Client: The site I'm interested in has a histidine on a strand, with a second histidine and a tyrosine on helical stretches nearby. The target is the Surfeit locus protein from Actinidia, possibly just one domain of it.

The target sequence is: MGKKGVKGGGATNDKEGKNLLGQPSFKELENGRFKCVEMGHEVPYHAKDLYANPKHCRLGLIDAAVARNQPPLNMFLPNPLSSSKLICKLTGDTVNKSEEHIWKHINGKTFLQYVREKGS

The starting design, a 71-residue minibinder, is: MFYLTYEGKKYRIIVEETEGKLNVYFVYDENGKPLEVGVVKKTLSKKEVRKEVYKQLKEFLEEQEKKKLLQ

Predicted complex (target, then binder):
Amino acid sequence: MGKKGVKGGGATNDKEGKNLLGQPSFKELENGRFKCVEMGHEVPYHAKDLYANPKHCRLGLIDAAVARNQPPLNMFLPNPLSSSKLICKLTGDTVNKSEEHIWKHINGKTFLQYVREKGS
Amino acid sequence: MFYLTYEGKKYRIIVEETEGKLNVYFVYDENGKPLEVGVVKKTLSKKEVRKEVYKQLKEFLEEQEKKKLLQ
Repeated sequence: MGKKGVKGGGATNDKEGKNLLGQPSFKELENGRFKCVEMGHEVPYHAKDLYANPKHCRLGLIDAAVARNQPPLNMFLPNPLSSSKLICKLTGDTVNKSEEHIWKHINGKTFLQYVREKGS
Repeated sequence: MFYLTYEGKKYRIIVEETEGKLNVYFVYDENGKPLEVGVVKKTLSKKEVRKEVYKQLKEFLEEQEKKKLLQ
């Protein structure tokens, strides 16, 4: 059975925000293990590529970016009523906590109109 | 998602599918602190997954305790 390798390097097809935040950051530990900077888990070398793509990791990256005020997530706050949603600081809209929905929002007509008005 | 108990402490396990032959799992302690990530084969039944994750969790926790003692 042929193995289909998944190339690392943060998927070059970032269409509609699927890999908006890129890859998790790692701090190398002893014995070839790594600590995920964003989520805090210890990750063995052989799991690094598998770890990054599941929704659980993607949600962790979003949470870390919001907490660190990291663009473009600096435009969002956690929704205190729903852990699956964010609130856009600029428009007041509730946005689903996913890279695709965030990307669609910041590239949407409503958001861009607010940016234009603020910038002028 | 499921829980495991080891030495009187409860651990939360989240298992997610990948596109390859392995699933990935995330481990949190009872206070919500992230501990480790590991992998299990997709071919394992739910019972087999629990046993394999327990084995890997035990090994991880014993290694952490060993590190504390050597410091």

Consultant: All the structures and binding effects here are computed estimates that only experiments could confirm. In the starting model, the binder's fourth strand pairs with the target's backbone at Glu42, while its third strand lies against the target's His41, Tyr51 and His56. Each candidate mutates the best design so far and is compared with it.

Client: Tell me if p.Phe26Leu/p.Phe60Gln compromises binding.

Consultant: Yes, predicted binding is badly compromised. The binder's Phe26, on the third strand, touches the target's His41, Tyr51 and His56, but leucine misses His41. On the binder's helix, Gln60 gives up the phenylalanine's contact with the target's Glu42. The binder's Tyr28 also lets go of the target's His56. Losing two aromatic rings probably loosens the fit, though this candidate can't apportion the blame.

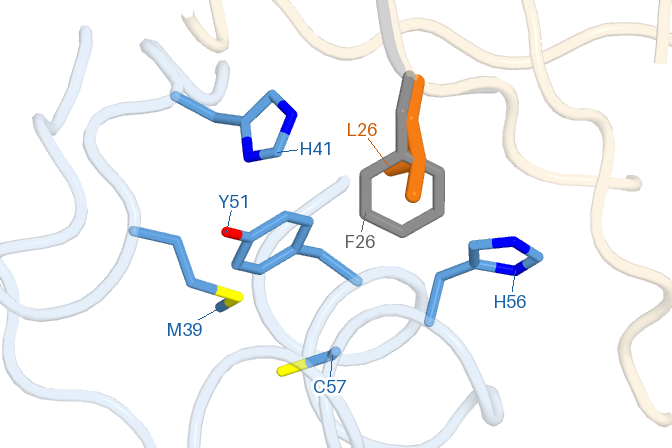
The p.Phe26Leu site, with the old side chain gray, the new one orange, and target residues including His41, Tyr51 and His56 blue. In every panel, a dashed line is a polar contact in that particular model; the description keeps to bonds found in a majority of the models.

Client: Assess whether p.Gln64Lys is likely to gain or lose affinity for the target.

Consultant: Likely to gain it. Gln64, on the binder's helix, only grazes the target's Glu42, whereas lysine forms a salt bridge with it. A long, positively charged side chain seems well suited to this acidic neighbor. The mutation is kept in the best design so far.

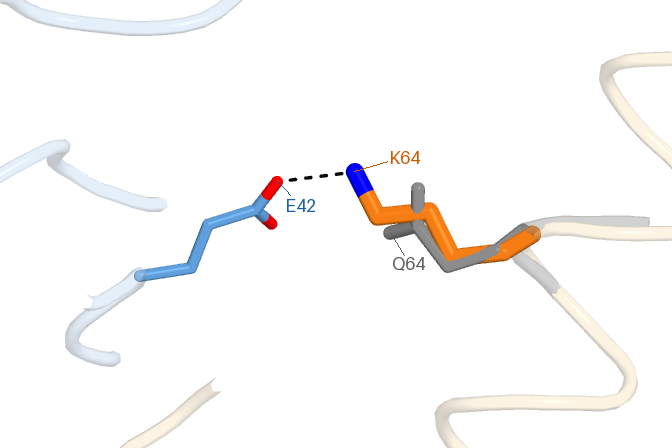
Binder mutation p.Gln64Lys beside the target's Glu42.

Client: How would you describe the impact of p.Pro34Glu on binding?

Consultant: Strongly negative, most likely. Pro34 sits in the binder loop just before the fourth strand and rests on the target's Met39, Gly40 and His41. With glutamate, no reliable bound arrangement emerges, so there are no new contacts to read. Proline restricts the backbone, and may hold this loop in a shape that fits.

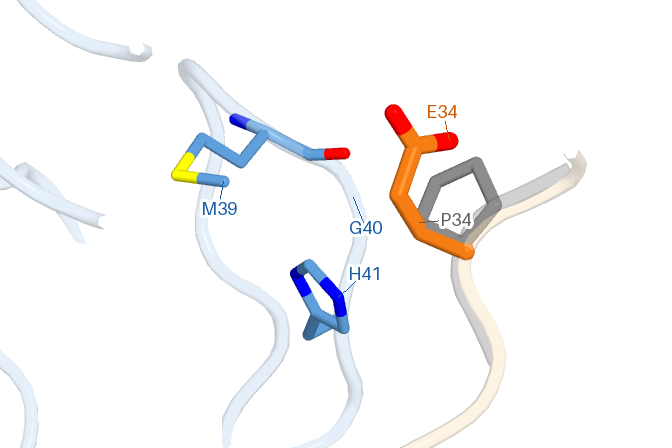
The p.Pro34Glu site with the target's Met39, Gly40 and His41.

Client: How should p.Val37Glu be ranked against the best design so far?

Consultant: Far below it in predicted binding. Val37, on the binder's fourth strand, makes backbone hydrogen bonding with the target's Glu42 and nestles against His41, Val43 and Tyr51. The glutamate version finds no convincing placement. I infer that this largely nonpolar patch suits a compact, strand-favoring residue and resists burying a charge.

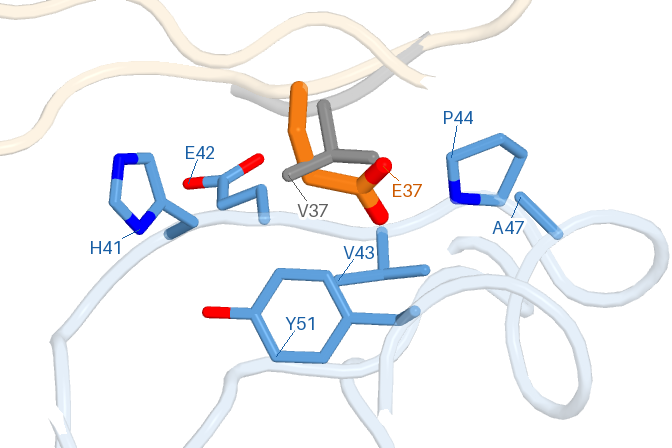
The p.Val37Glu site among target residues including His41, Glu42, Val43 and Tyr51.

Client: Tell me if p.Glu36Phe compromises binding.

Consultant: No, predicted binding is about intact. This fourth-strand position trades a salt bridge with the target's Arg33 for packing against the target's Glu42, and the binder's Glu16 gains contact with the target's Lys55. The gains and loss may roughly cancel. With no clear advantage, Glu36 stays.

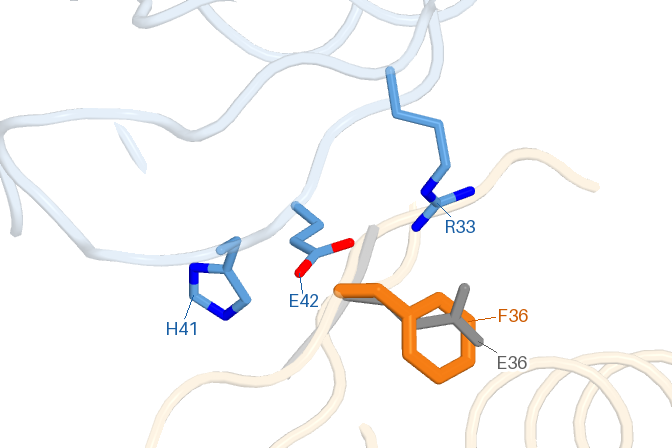
Binder mutation p.Glu36Phe near the target's Arg33, His41 and Glu42.

Client: Assess whether p.Tyr25Phe/p.Pro34Glu is likely to gain or lose affinity.

Consultant: Likely to lose a great deal. Position 25, on the binder's third strand, has no lasting target contact with either ring. Glu34 touches the target's Met39, Gly40 and His41, just as proline does, so the contacts don't explain the drop. The proline substitution is the likelier cause, since it fares badly alone.

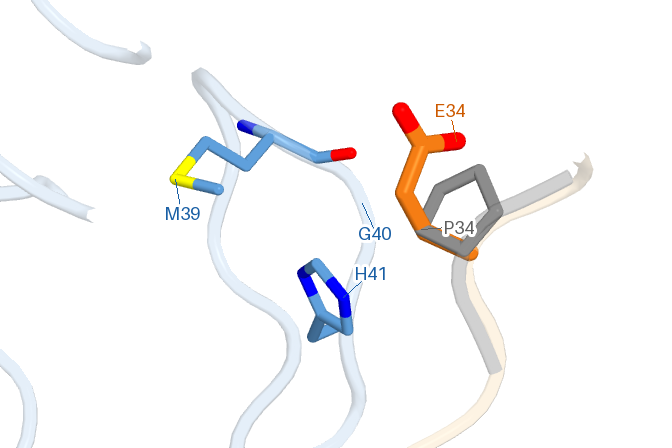
The p.Pro34Glu part of this candidate, with the target's Met39, Gly40 and His41.

Client: How would you describe the impact of p.Tyr28Phe?

Consultant: Sharply negative, according to the prediction. The binder's third-strand Tyr28 lies against the target's His41 and His56 and hydrogen bonds to His56. Phenylalanine, lacking only the hydroxyl, keeps just the His41 contact, and the binder's Pro34 slips off the target's Gly40. Small packing gains elsewhere don't compensate, which suggests the hydroxyl anchors the ring at His56.

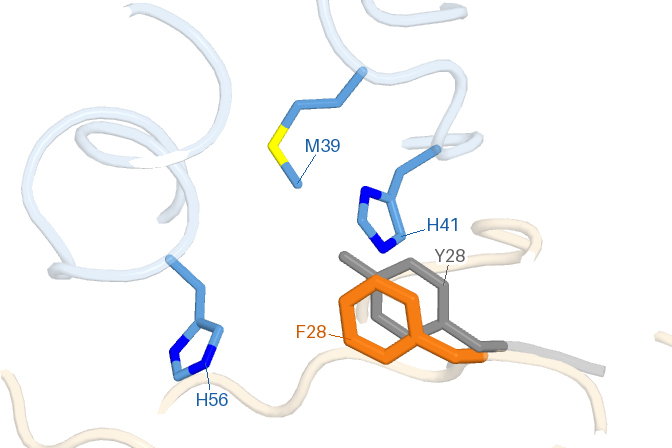
The p.Tyr28Phe site with the target's Met39, His41 and His56.

Client: Where should p.Val27Gln/p.Val39Ile rank against the best design so far?

Consultant: Well below it in modelled binding. On the binder's third strand, Val27 brushes the target's His41, while Gln27 brushes the target's Gly92 instead. On the fourth, Val39 lightly touches the target's His46, Ala47 and Leu50, and isoleucine holds none of those contacts. Such faint contacts hardly explain so large a loss, and neither mutation can be singled out.

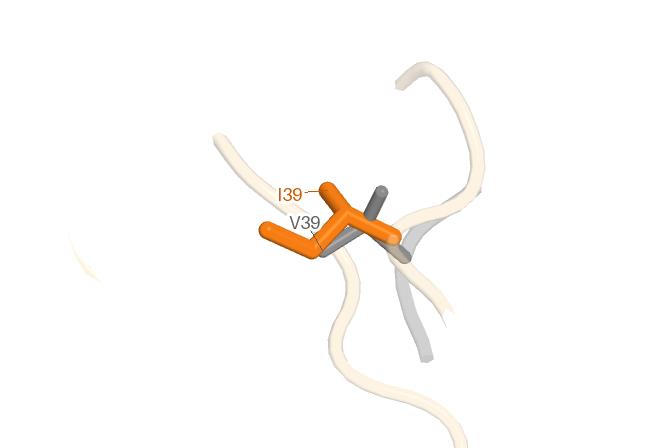
The p.Val39Ile site, with the old binder laid onto the new pose and no target residue near enough to draw.

Client: Tell me if p.Phe26Leu alone compromises binding.

Consultant: Yes, severely, in the prediction. In the best design so far, the binder's Phe26 spans the target's Met39, His41, Tyr51 and His56. Leucine reaches only His41 and Tyr51. Both leucine candidates cover less of this pocket, so a broad, flat ring seems to matter beyond simply being hydrophobic.

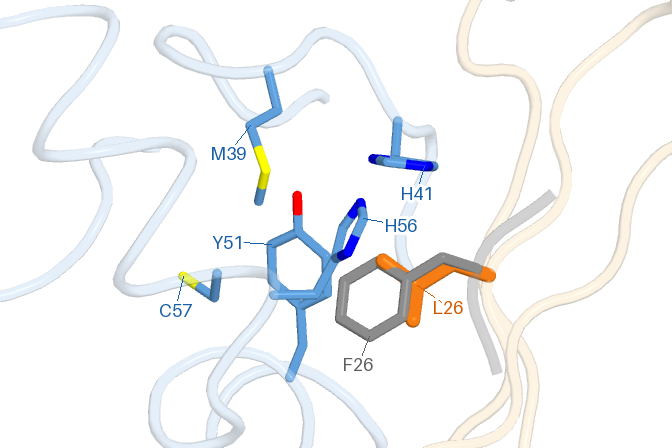
Binder mutation p.Phe26Leu among the target's Met39, His41, Tyr51, His56 and Cys57.

Client: Is p.Leu35Ser likely to gain or lose affinity?

Consultant: Likely to lose it. Leu35, at the start of the binder's fourth strand, bonds backbone to backbone with the target's Glu42. Serine keeps that hydrogen bond, and the binder's Phe26 even adds contact with the target's Pro54. The contacts therefore don't account for the loss; perhaps leucine supports the strand from within the binder.

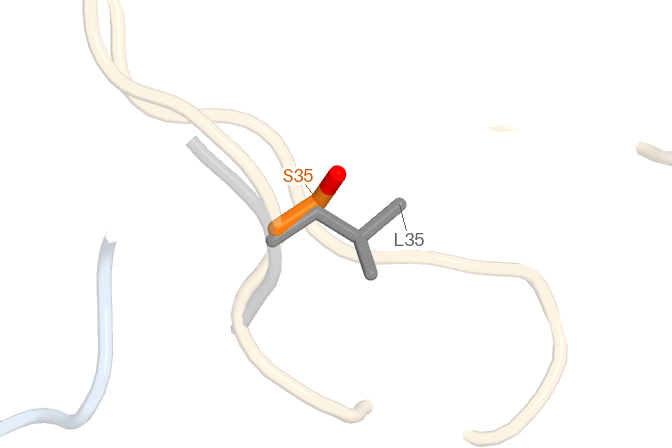
The p.Leu35Ser site, with no target residue close enough to be shown.

Client: How would you describe the impact of p.Thr18Ala/p.Val27Ser?

Consultant: Positive, most likely. On the binder's second strand, Ala18 keeps threonine's contact with the target's Leu50. On the third, Ser27 replaces a glancing touch on the target's His41 with a hydrogen bond involving backbone. The binder's Glu19 also gains a hydrogen bond to the target's Asn53, while binder Glu16 and Phe26 pick up target Lys55 and Pro54, respectively. Smaller side chains may let the sheet settle closer, though the credit belongs to the pair. Both join Lys64 in the best design so far.

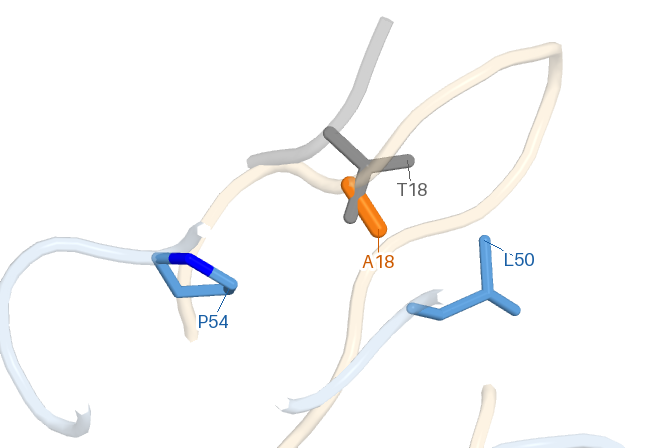
The p.Thr18Ala part of this candidate, beside the target's Leu50 and Pro54.

Client: On that background, how should p.Glu36Phe be ranked?

Consultant: Far below the best design so far, by prediction. Here the binder's Glu36 only skims the target's His41 and Glu42, and phenylalanine makes no stable contact. The binder shifts, losing the hydrogen bonds from its Glu19 and Ser27 and the contact between its Phe26 and the target's Cys57. A mutation that was neutral earlier apparently conflicts with this newer fit.

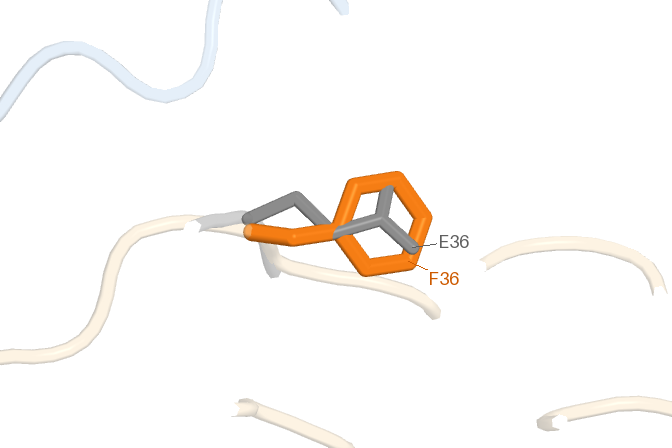
The p.Glu36Phe site, with the old binder overlaid on the new pose and no target residue within drawing range.

Client: Tell me if p.Asn23Ile/p.Pro34Glu compromises binding.

Consultant: Yes, a large loss is expected. On the binder's third strand, Ile23 reaches the target's Leu50, where asparagine had no steady contact. Glu34 leaves the target's Met39 and Gly40 and hydrogen bonds to His41 and His56. Meanwhile the binder's Tyr25 takes over the target's His41 and Tyr51 from Phe26, and binder Val24 loses target Leu50. The new contacts seem to come at the cost of the established packing, though the two mutations' shares are unclear.

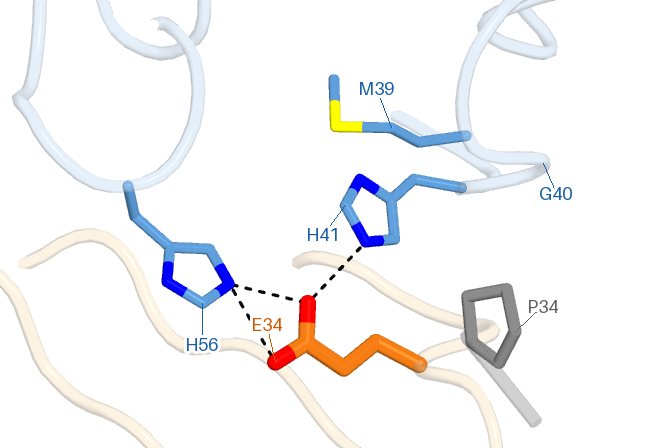
The p.Pro34Glu site with the target's Met39, Gly40, His41 and His56.

Client: Assess whether p.Pro34Glu by itself is likely to gain or lose affinity on this background.

Consultant: Likely to lose heavily. The binder's Glu34 still touches the target's Met39 and His41, missing only Gly40. That is a small change for such a drop, which fits the idea that proline contributes loop shape as well as contact.

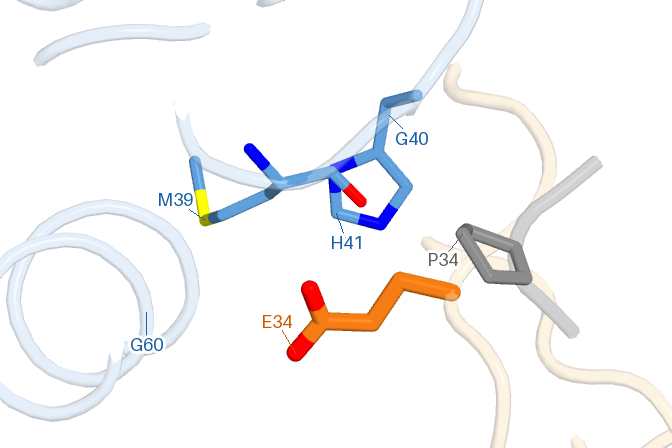
Binder mutation p.Pro34Glu with target residues including Met39, Gly40 and His41.

Client: How would you describe the impact of p.Gly38Ile?

Consultant: Negative, most likely. Neither residue at this fourth-strand position holds a target contact, but the binder's Glu19 loses its hydrogen bond to the target's Asn53. A bulky, branched side chain may distort the sheet where glycine leaves room, so the effect is probably indirect.

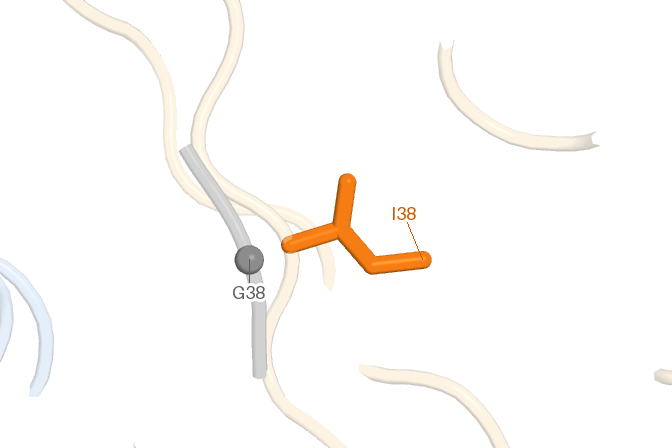
The p.Gly38Ile site, with no target residue near enough to appear.

Client: How should p.Lys68Gly be ranked against the best design so far?

Consultant: Much lower in predicted binding. Position 68, near the end of the binder's helix, stays clear of the target either way. Yet the binder moves, its Glu16 leaving the target's Lys55 and its Glu19 leaving the target's Asn53. Glycine tends to destabilize helices, so it may unsettle the segment carrying the binder's Lys64.

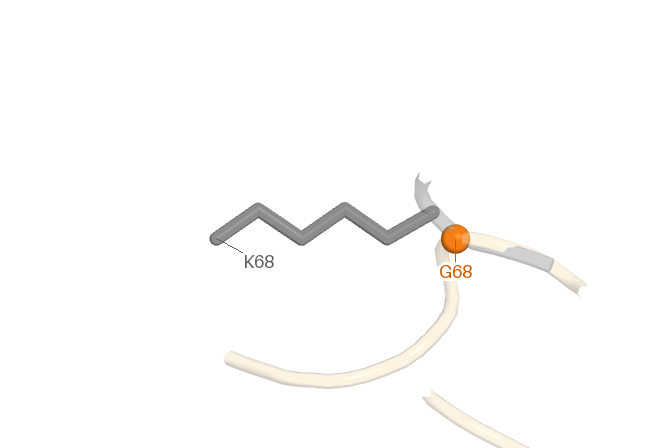
The p.Lys68Gly site, with the old binder superimposed on the new pose and no target residue close enough to draw.

Client: Tell me if p.Tyr25Phe/p.Pro34Glu compromises binding on the current background.

Consultant: Yes, the computed loss is again large. The binder's position 25 remains without a steady target contact, and its Glu34 retains the target's Met39, Gly40 and His41. The contacts offer no explanation, but every candidate with Glu34 has fared badly, whatever accompanies it.

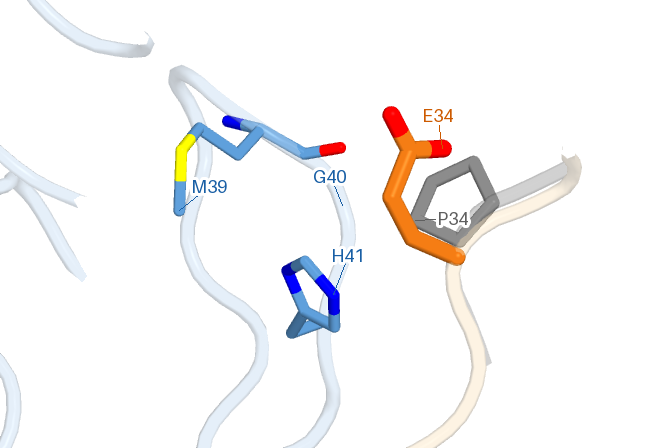
The p.Pro34Glu half of the pair, against the target's Met39, Gly40 and His41.

Client: Is p.Leu35Lys likely to gain or lose affinity?

Consultant: Likely to lose substantially. The binder's Leu35 pairs its backbone with the target's Glu42, but with lysine the complex can't be placed with confidence. Since serine also does worse, this position may need a hydrophobic side chain to support the pairing strand.

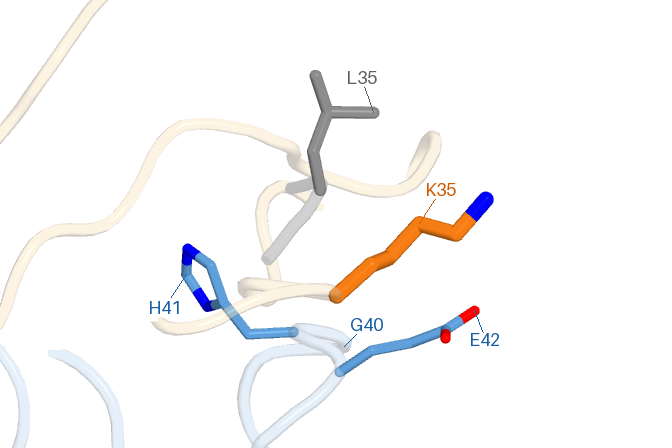
The p.Leu35Lys variant laid onto the earlier design's pose, with the target's Gly40, His41 and Glu42.

Client: Which design comes out best overall?

Consultant: The one carrying p.Thr18Ala/p.Val27Ser/p.Gln64Lys. It is predicted to bind better than the start, with a confidently modelled interface.

Its sequence is: MFYLTYEGKKYRIIVEEAEGKLNVYFSYDENGKPLEVGVVKKTLSKKEVRKEVYKQLKEFLEEKEKKKLLQ

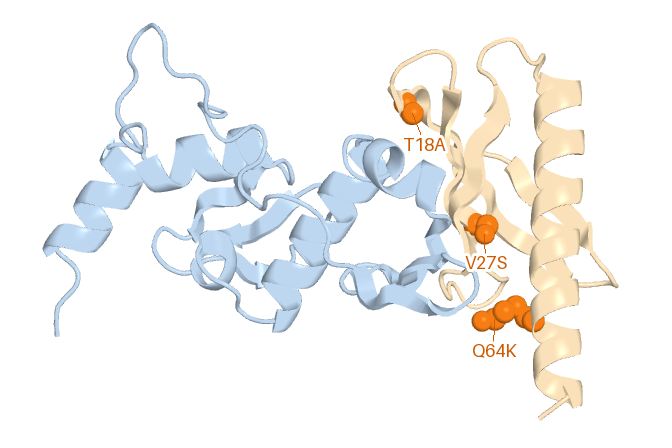
The whole final complex, with the target pale blue, the binder pale orange and the side chains that differ from the start as orange spheres.

Client: So what does this target want from a binder?

Consultant: The predictions favor a sheet that pairs with the target's backbone at Glu42 and covers its His41, Tyr51 and His56. On the binder, that means hydrophobic Leu35 and compact Val37 on the pairing strand, rigid Pro34 just before them, an aromatic ring at Phe26, and Tyr28 with its hydroxyl for the target's His56.

Around that core, they favor a positive charge at binder position 64 for the target's Glu42, and small Ala18 and Ser27 as a pair. The final model also has the binder's Glu16 bonding to the target's backbone at Lys55 and His56, and binder Lys67 forming a salt bridge with target Glu30, though neither position is probed by mutation.

They disfavor glutamate at binder positions 34 and 37, serine or lysine at 35, leucine at 26 and phenylalanine at 28. Even positions with little or no target contact call for care: phenylalanine at 36 in the final background, isoleucine at 38 and glycine at 68 are all predicted to weaken binding.